The target is a DUF2190 family protein from Marinobacter sp.

Target sequence: MSAIFRSARNNVWVIEQAVTVQAAAYATGELVGGKLTLAGPFIKYGGLIESVIITDLAKQSIGKDVVIFDADPSNTTFTENSALAIADADLVNVIGVAPVLDWFDFSDNSVGQALNLAIPFVLDVGDSLYAAIVERGAPTYASTSDLTIRVGILPG

Starting minibinder: SPDVTIADLKAFAREFQREFAALSAGDLRGHQRVPEDYLEEHRRLASQLERTRQEEARREGGQ

Folding the sequences together gives this model.
């Protein structure tokens, strides 16, 4: 009997972005990192978001919801370390939420991950994805550079 | 119309989201489109859109 192998996927793009935080305490429901523009190699017409990884140099390991938009949520006010109130006009452009709930602590830092996502997105030429990170708990960060996000994308 | 638009791609993405949500909830009615199947069809549609835009650009810039 011969085996038939099919390549599942040939390449993945990773968009990495610093998440600038306040060196302060946060609370549940609060925005961390402002409005993120997921700028990276242009991915013509879109693809699938397969993964989100957050690294945390403060080892707070607090679950987060990453809200992803396919258009600039320009009607929403993004106030750092305050409750995020997404405007109704921008809600229609939310294409998914990546719940980063699986955290793995190391000696001095941690990594959270949301894997096996299947969030499709479509962008026209010149468009970007946007994201907002919302805390599910109350971390305290020590440095403004404690968080970094990596978004894994299968290009269309 | 044979011409593919951005709206068509977005409608297809939304269709996939509905199908995938049904799969996650255990509502398996007939054939199911897995992420690989979505990407295959999305790429086909995107190629058609790109060809249409290139043809349109050639006609408008056919100076």
């Amino acid at each position: 009997m011969s085996a038939i192998f099919r390549s599942a996927r040939n390449n993945v793009w990773v968009i990495e972005q610093a998440v600038t935080v306040q060196a302060a305490a946060y609370a549940t429901g609060e925005l961390v990192g402002g409005k993120l523009t997921l700028a990276g190699p242009f991915i013509k017409y879109g693809g699938l978001i397969e993964s989100v990884i957050i690294t945390d140099l403060a080892k707070q390991s607090i679950g987060k919801d990453v809200v992803i938009f396919d258009a600039d949520p320009s009607n929403t006010t993004f106030t750092e370390n305050s409750a995020l109130a997404i405007a109704d006009a921008d809600l229609v452009n939310v294409i998914g939420v990546a719940p980063v709930l699986d955290w793995f602590d190391f000696s001095d830092n941690s990594v959270g991950q949301a894997l096996n996502l299947a969030i499709p997105f479509v962008l026209d030429v010149g468009d970007s994805l946007y994201a907002a990170i919302v805390e599910r708990g109350a971390p305290t960060y020590a440095s403004t550079s404690d968080l970094t996000i990596r978004v894994g994308i299968l290009p269309g | 119309s044979p011409d593919v638009t951005i709206a068509d791609l977005k409608a297809f993405a939304r269709e996939f989201q509905r199908e995938f949500a049904a799969l996650s909830a255990g509502d398996l009615r007939g054939h199911q489109r897995v992420p690989e199947d979505y990407l295959e069809e999305h790429r086909r549609l995107a190629s058609q859109l790109e060809r249409t835009r290139q043809e349109e650009a050639r006609r408008e810039g056919g100076q």

None of these binders was made or assayed; all structures and binding effects are predictions.

## Trial 1: Alanine to serine

A13S, in binder helix 1, sharply decreased predicted affinity relative to the starting design, which remained the reference. Alanine had rested against target P120, whereas serine only grazed P120, F121 and V122. A hydroxyl probably suited this nonpolar patch poorly, since burying it costs hydrogen bonds to water.

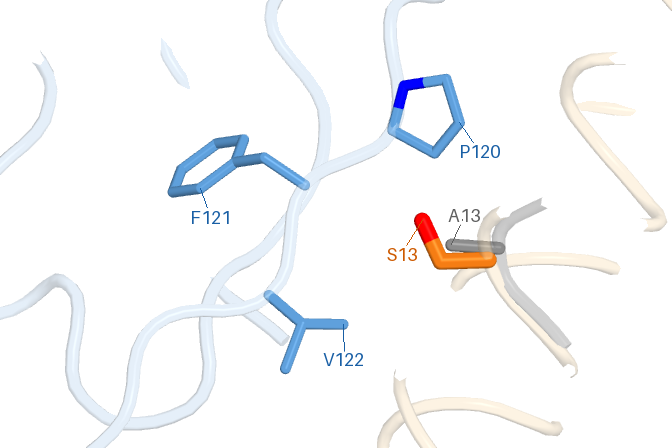
A13S beside target P120, F121 and V122, with the old side chain gray, the new one orange and target residues blue. The close-ups each come from a single predicted structure, whose polar contacts are dashed; only those that persist from model to model count as bonds in the text.

## Trial 2: Along helix 1

I6L/K10R/Q17M/F20M was strongly disfavored by the calculation. In the reference, I6 and K10 met target V122, F20 met target A118, and Q17 hydrogen-bonded to the backbone of target I95. Methionine cannot donate that bond, but the variant had no reliable binding geometry, and no single substitution could be blamed.

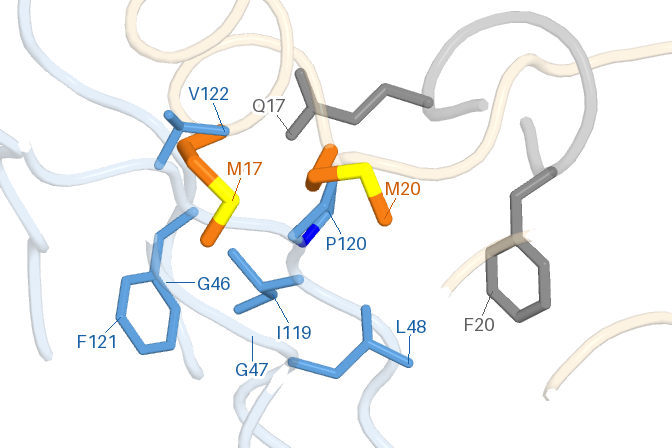
Q17M/F20M, overlaid on the reference pose, with target G46–L48 and I119–V122.

## Trial 3: Glutamate to tryptophan

E50W, in helix 2, underperformed badly in silico. The glutamate had formed a salt bridge with target K44 and a hydrogen bond with target Y45. Tryptophan made neither and merely brushed Y45, suggesting that bulk was a poor exchange for a well-placed carboxylate.

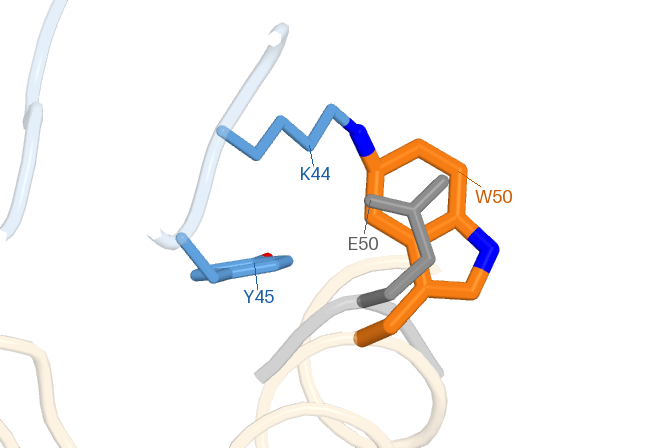
E50W with target K44 and Y45.

## Trial 4: Proline to isoleucine

P35I increased predicted affinity, and this variant became the reference. The helix 2 proline had scarcely reached target L48 and A118. Isoleucine settled against L48, as did binder F16, while binder L39 lost contact with target G47 and L48. The branched hydrocarbon may have covered this strand leucine better than proline's compact ring.

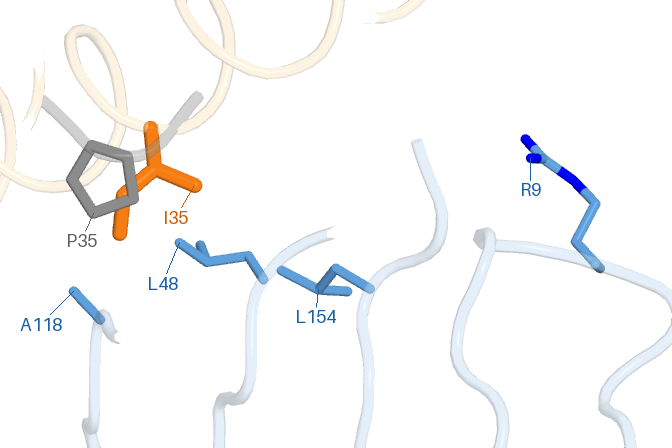
P35I with target R9, L48, A118 and L154.

## Trial 5: The middle of helix 1

L9E/A13P/F16R/Q17N made binding far less likely, by the model, and left no dependable pose. L9 had touched target Y45 and V122, while the other three residues converged on target P120. Charges on a largely nonpolar face and a proline within the helix were both plausible causes.

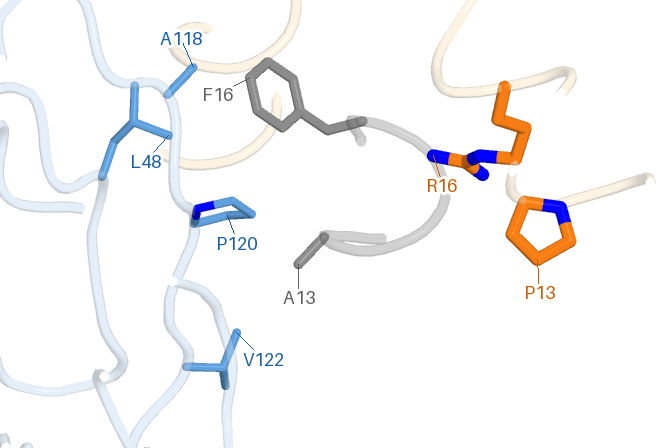
F16R/A13P, superimposed on the reference pose, with target L48, A118, P120 and V122.

## Trial 6: A pair in each helix

A11R/A22K/Q32A/V34A was predicted to be harmless but brought no gain, so it was not retained. None of these positions held a steady contact with the target before or after, which probably explained the tolerance.

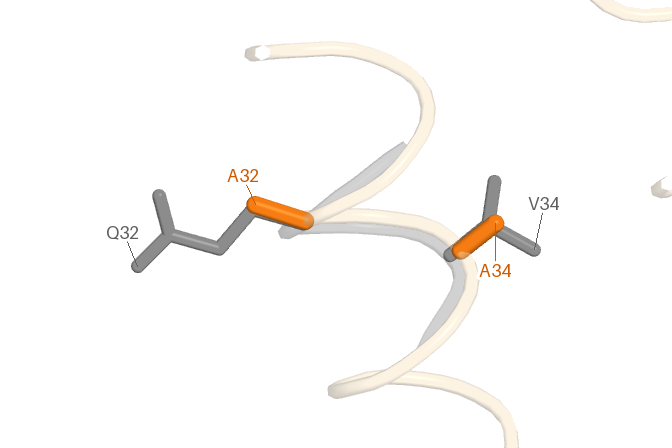
Q32A/V34A, with no target residue near enough to draw.

## Trial 7: Glutamate to leucine

With E50L, predicted affinity decreased steeply. Leucine still lay against target Y45 but could neither hydrogen-bond to it nor pair with target K44. A salt bridge from binder K10 to target D70 also disappeared. Together with E50W, this suggested that nonpolar contact could not replace the glutamate's polar interactions.

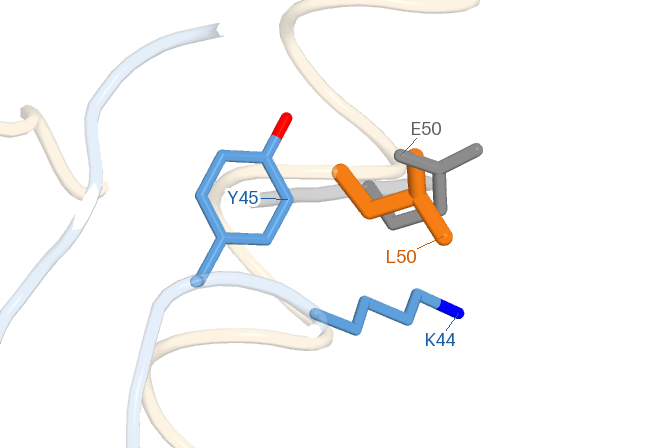
E50L beside target K44 and Y45.

## Trial 8: Positions 16, 35, 39 and 50

The calculation heavily disfavored F16N/I35A/L39I/E50Y. Asparagine gave up F16's contacts with target L48, A118 and P120, and A35 hardly reached L48. Y50 leaned on target Y45 without the glutamate's salt bridge or hydrogen bond. I39 added contact with target G47 and L48, but the combined losses apparently outweighed it.

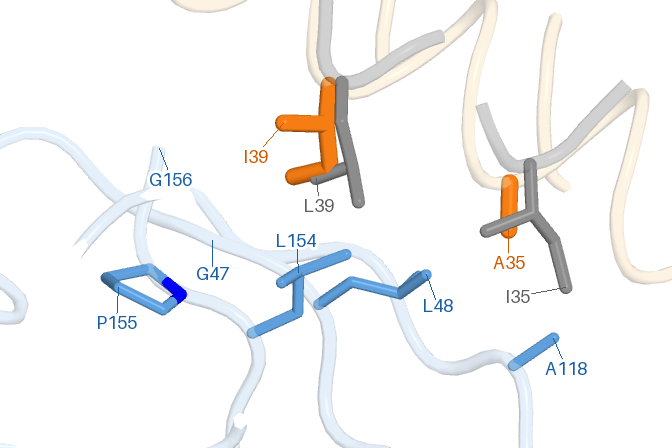
L39I/I35A with target G47, L48, A118 and L154–G156.

## Trial 9: Positions 12, 34, 40 and 61

F12N/V34A/E40R/G61R outperformed the reference in silico and replaced it. None of the four positions engaged the target steadily in either design. Elsewhere, binder Y38 gained a hydrogen bond to the backbone of target G47, and binder K10 lost its salt bridge to target D70. The contacts did not clearly explain the gain or single out a substitution.

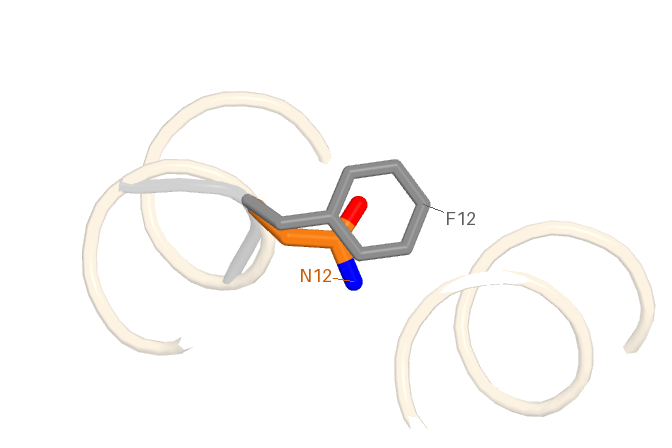
F12N, with no target residue within drawing distance.

## Trial 10: Aromatic exchanges

F16Y/Q17Y/Y38I/E50W was predicted to be very harmful, and the binder could not be placed with confidence. F16, Q17 and Y38 had all touched target P120, with Y38 also bonding to the backbone of target G47. E50W had been damaging alone and may have sufficed here, leaving the other substitutions unjudged.

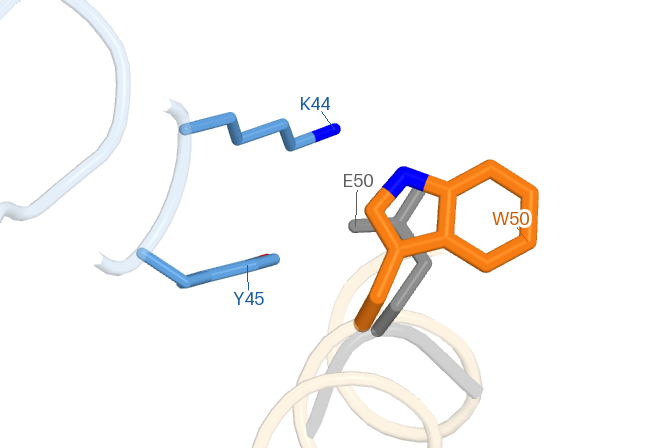
E50W, laid onto the reference pose, with target K44 and Y45.

## Trial 11: Four reversions

N12F/A34V/I35P/R61G, which restored the starting sequence except for R40, underperformed in silico. Proline again only skimmed target L48, binder F16 lost that same partner, and binder Y38 lost its bond to target G47. Some earlier contacts returned, including binder K10 with target D70. The result fitted a role for I35, although three other reversions accompanied its removal.

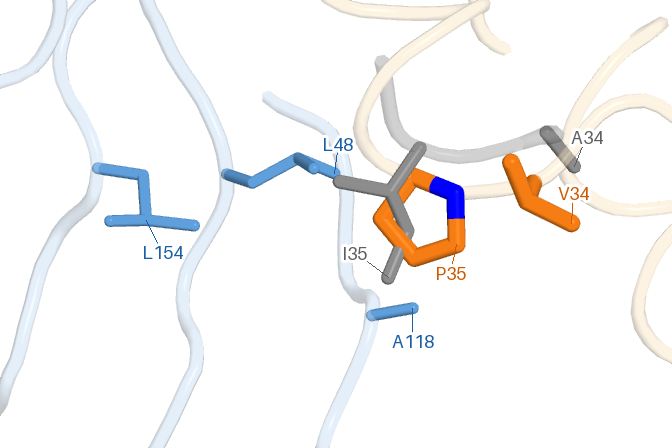
I35P/A34V with target L48, A118 and L154.

## Trial 12: Leucine to arginine

L9R, in helix 1, greatly decreased predicted affinity. Arginine kept leucine's contact with target V122 and added a salt bridge to target D124 and hydrogen bonds to the target backbone at Y45 and L123. Meanwhile, binder H42 shifted its backbone bond from target Y45 to G46. The contacts alone did not explain the loss; partly burying a charge may have cost more than the new bonds repaid.

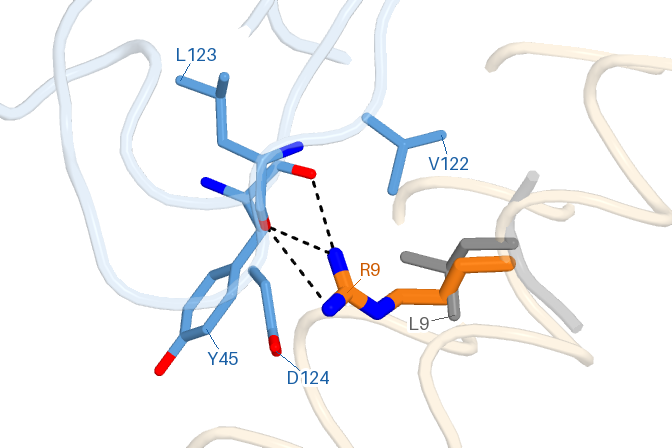
L9R among target Y45, V122, L123 and D124.

## Trial 13: Leucine to lysine

By the model, the helix 2 variant L39K was less likely to bind. Leucine had rested on target L154, whereas lysine found no lasting partner, and binder R43 lost its hydrogen bond to the backbone of target P155. The charged side chain presumably preferred water to this hydrophobic surface.

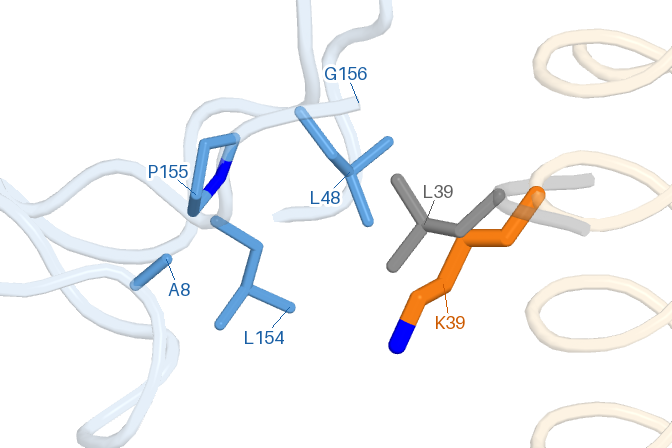
L39K with target A8, L48 and L154–G156.

## Trial 14: Positions 3, 11, 20 and 35

D3N/A11R/F20L/I35K left predicted affinity about unchanged, and the reference stood. Positions 3 and 11 made no steady target contact, and L20 reached target A118 less well than phenylalanine had. K35 preserved the contact with target L48 and formed a salt bridge with the target's own E50. Lysine's hydrocarbon stem may have stood in for isoleucine while its charge found a partner.

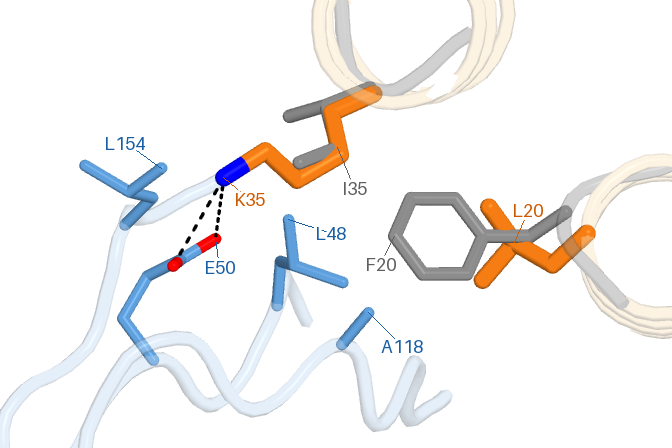
I35K/F20L with target L48, E50, A118 and L154.

## Trial 15: Positions 9, 16, 49 and 53

L9F/F16L/L49F/R53K was strongly disfavored by the calculation, which yielded no trustworthy pose. Previously, L9 had met target V122, F16 had spanned target L48, A118 and P120, L49 had touched target Y45, and R53 had paired with target D124. Charge and nonpolar character were conserved, so altered shape was a likely cause.

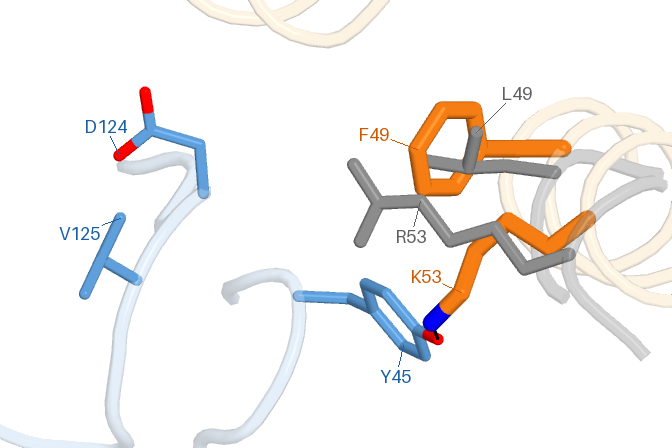
R53K/L49F with target Y45, D124 and V125.

## Trial 16: Three aromatics and a proline

F20Y/E36Y/A46P/E50F underperformed by a wide margin in silico, with no convincing placement on the target. F20 had contacted target A118, A46 had sat against target Y45, and E36 had lacked a steady partner. Proline may have distorted helix 2, and phenylalanine could not reproduce binder E50's polar bonds.

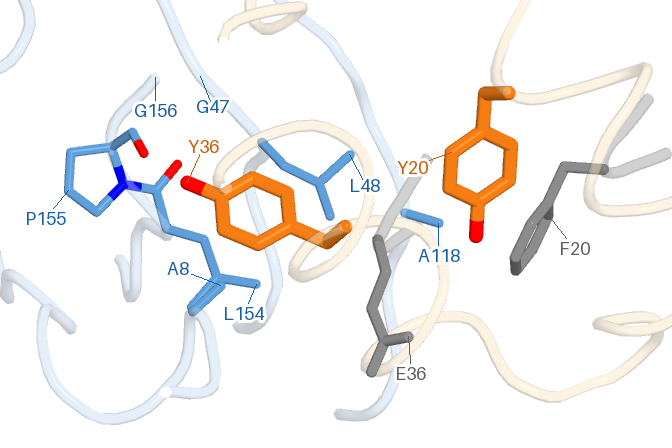
E36Y/F20Y, overlaid on the reference pose, with target A8, G47, L48, A118 and L154–G156.

## Trial 17: Along helix 2

Predicted affinity decreased drastically with I35V/Y38K/R43K/E50R, and the binding geometry became uncertain. I35 and Y38 had covered target L48, and R43 had bonded to the backbone of target P155. Plausible liabilities included losing the tyrosine ring and placing a positive charge where binder E50 had paired with target K44.

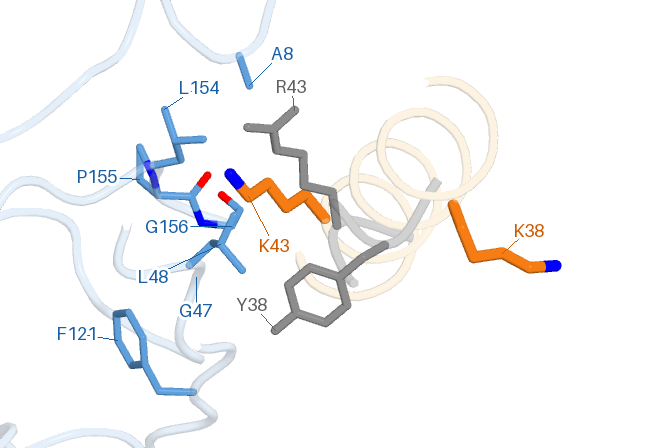
Y38K/R43K, superimposed on the reference pose, with target A8, G47, L48, F121 and L154–G156.

## Trial 18: Arginine to tyrosine

R53Y, in helix 2, was predicted to be harmless, though not helpful, and was not adopted. A hydrogen bond to target D124 replaced the salt bridge, and the ring lay against target Y45 and V125. The added packing may have offset the lost charge pairing.

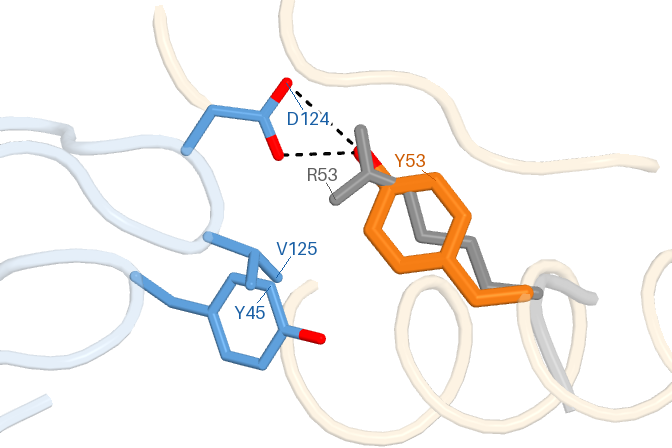
R53Y with target Y45, D124 and V125.

## The resulting design

The best design came from trial 9 and carried F12N/V34A/P35I/E40R/G61R. It far outperformed the starting design in silico, and its interface was modelled with confidence.

Final sequence: SPDVTIADLKANAREFQREFAALSAGDLRGHQRAIEDYLREHRRLASQLERTRQEEARRERGQ

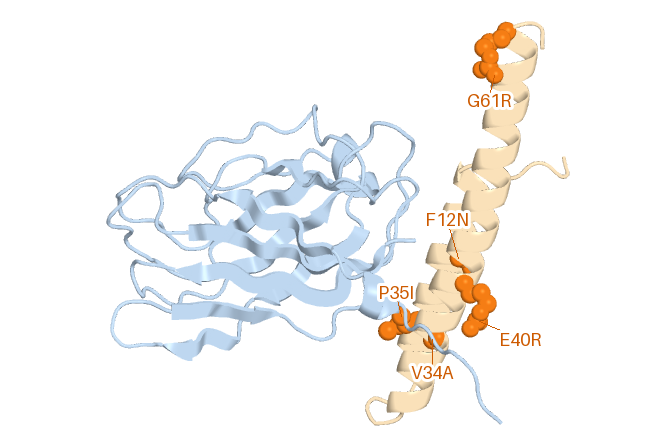
The whole final complex, with the target pale blue, the binder pale orange and side chains that differ from the start as orange spheres.

## What the predictions favored

The predictions favored a mostly nonpolar face spread over two helices. On helix 1, I6, L9 and K10 met target V122, a small A13 joined F16 and Q17 at target P120, and F20 reached target A118. On helix 2, A46 and L49 lay against target Y45, a hydrophobic L39 met target L154, and Y38 and position 35 covered target L48. Isoleucine was preferred to proline at 35, and lysine was tolerated there in one combination.

Polar contacts completed the interface. Binder Y38, H42 and R43 bonded to the target backbone, and position 53 accepted either arginine or tyrosine opposite target D124. The clearest preference was for glutamate at binder position 50, facing target K44 and Y45, since every variant lacking it was strongly disfavored.

The substitutions to avoid, by the model, were hydrophobic replacements for that glutamate, serine at 13, and positive charges at 9 or 39. Changing several interface residues together usually lowered predicted affinity, whereas changes confined to positions outside the interface were predicted to be harmless or helpful.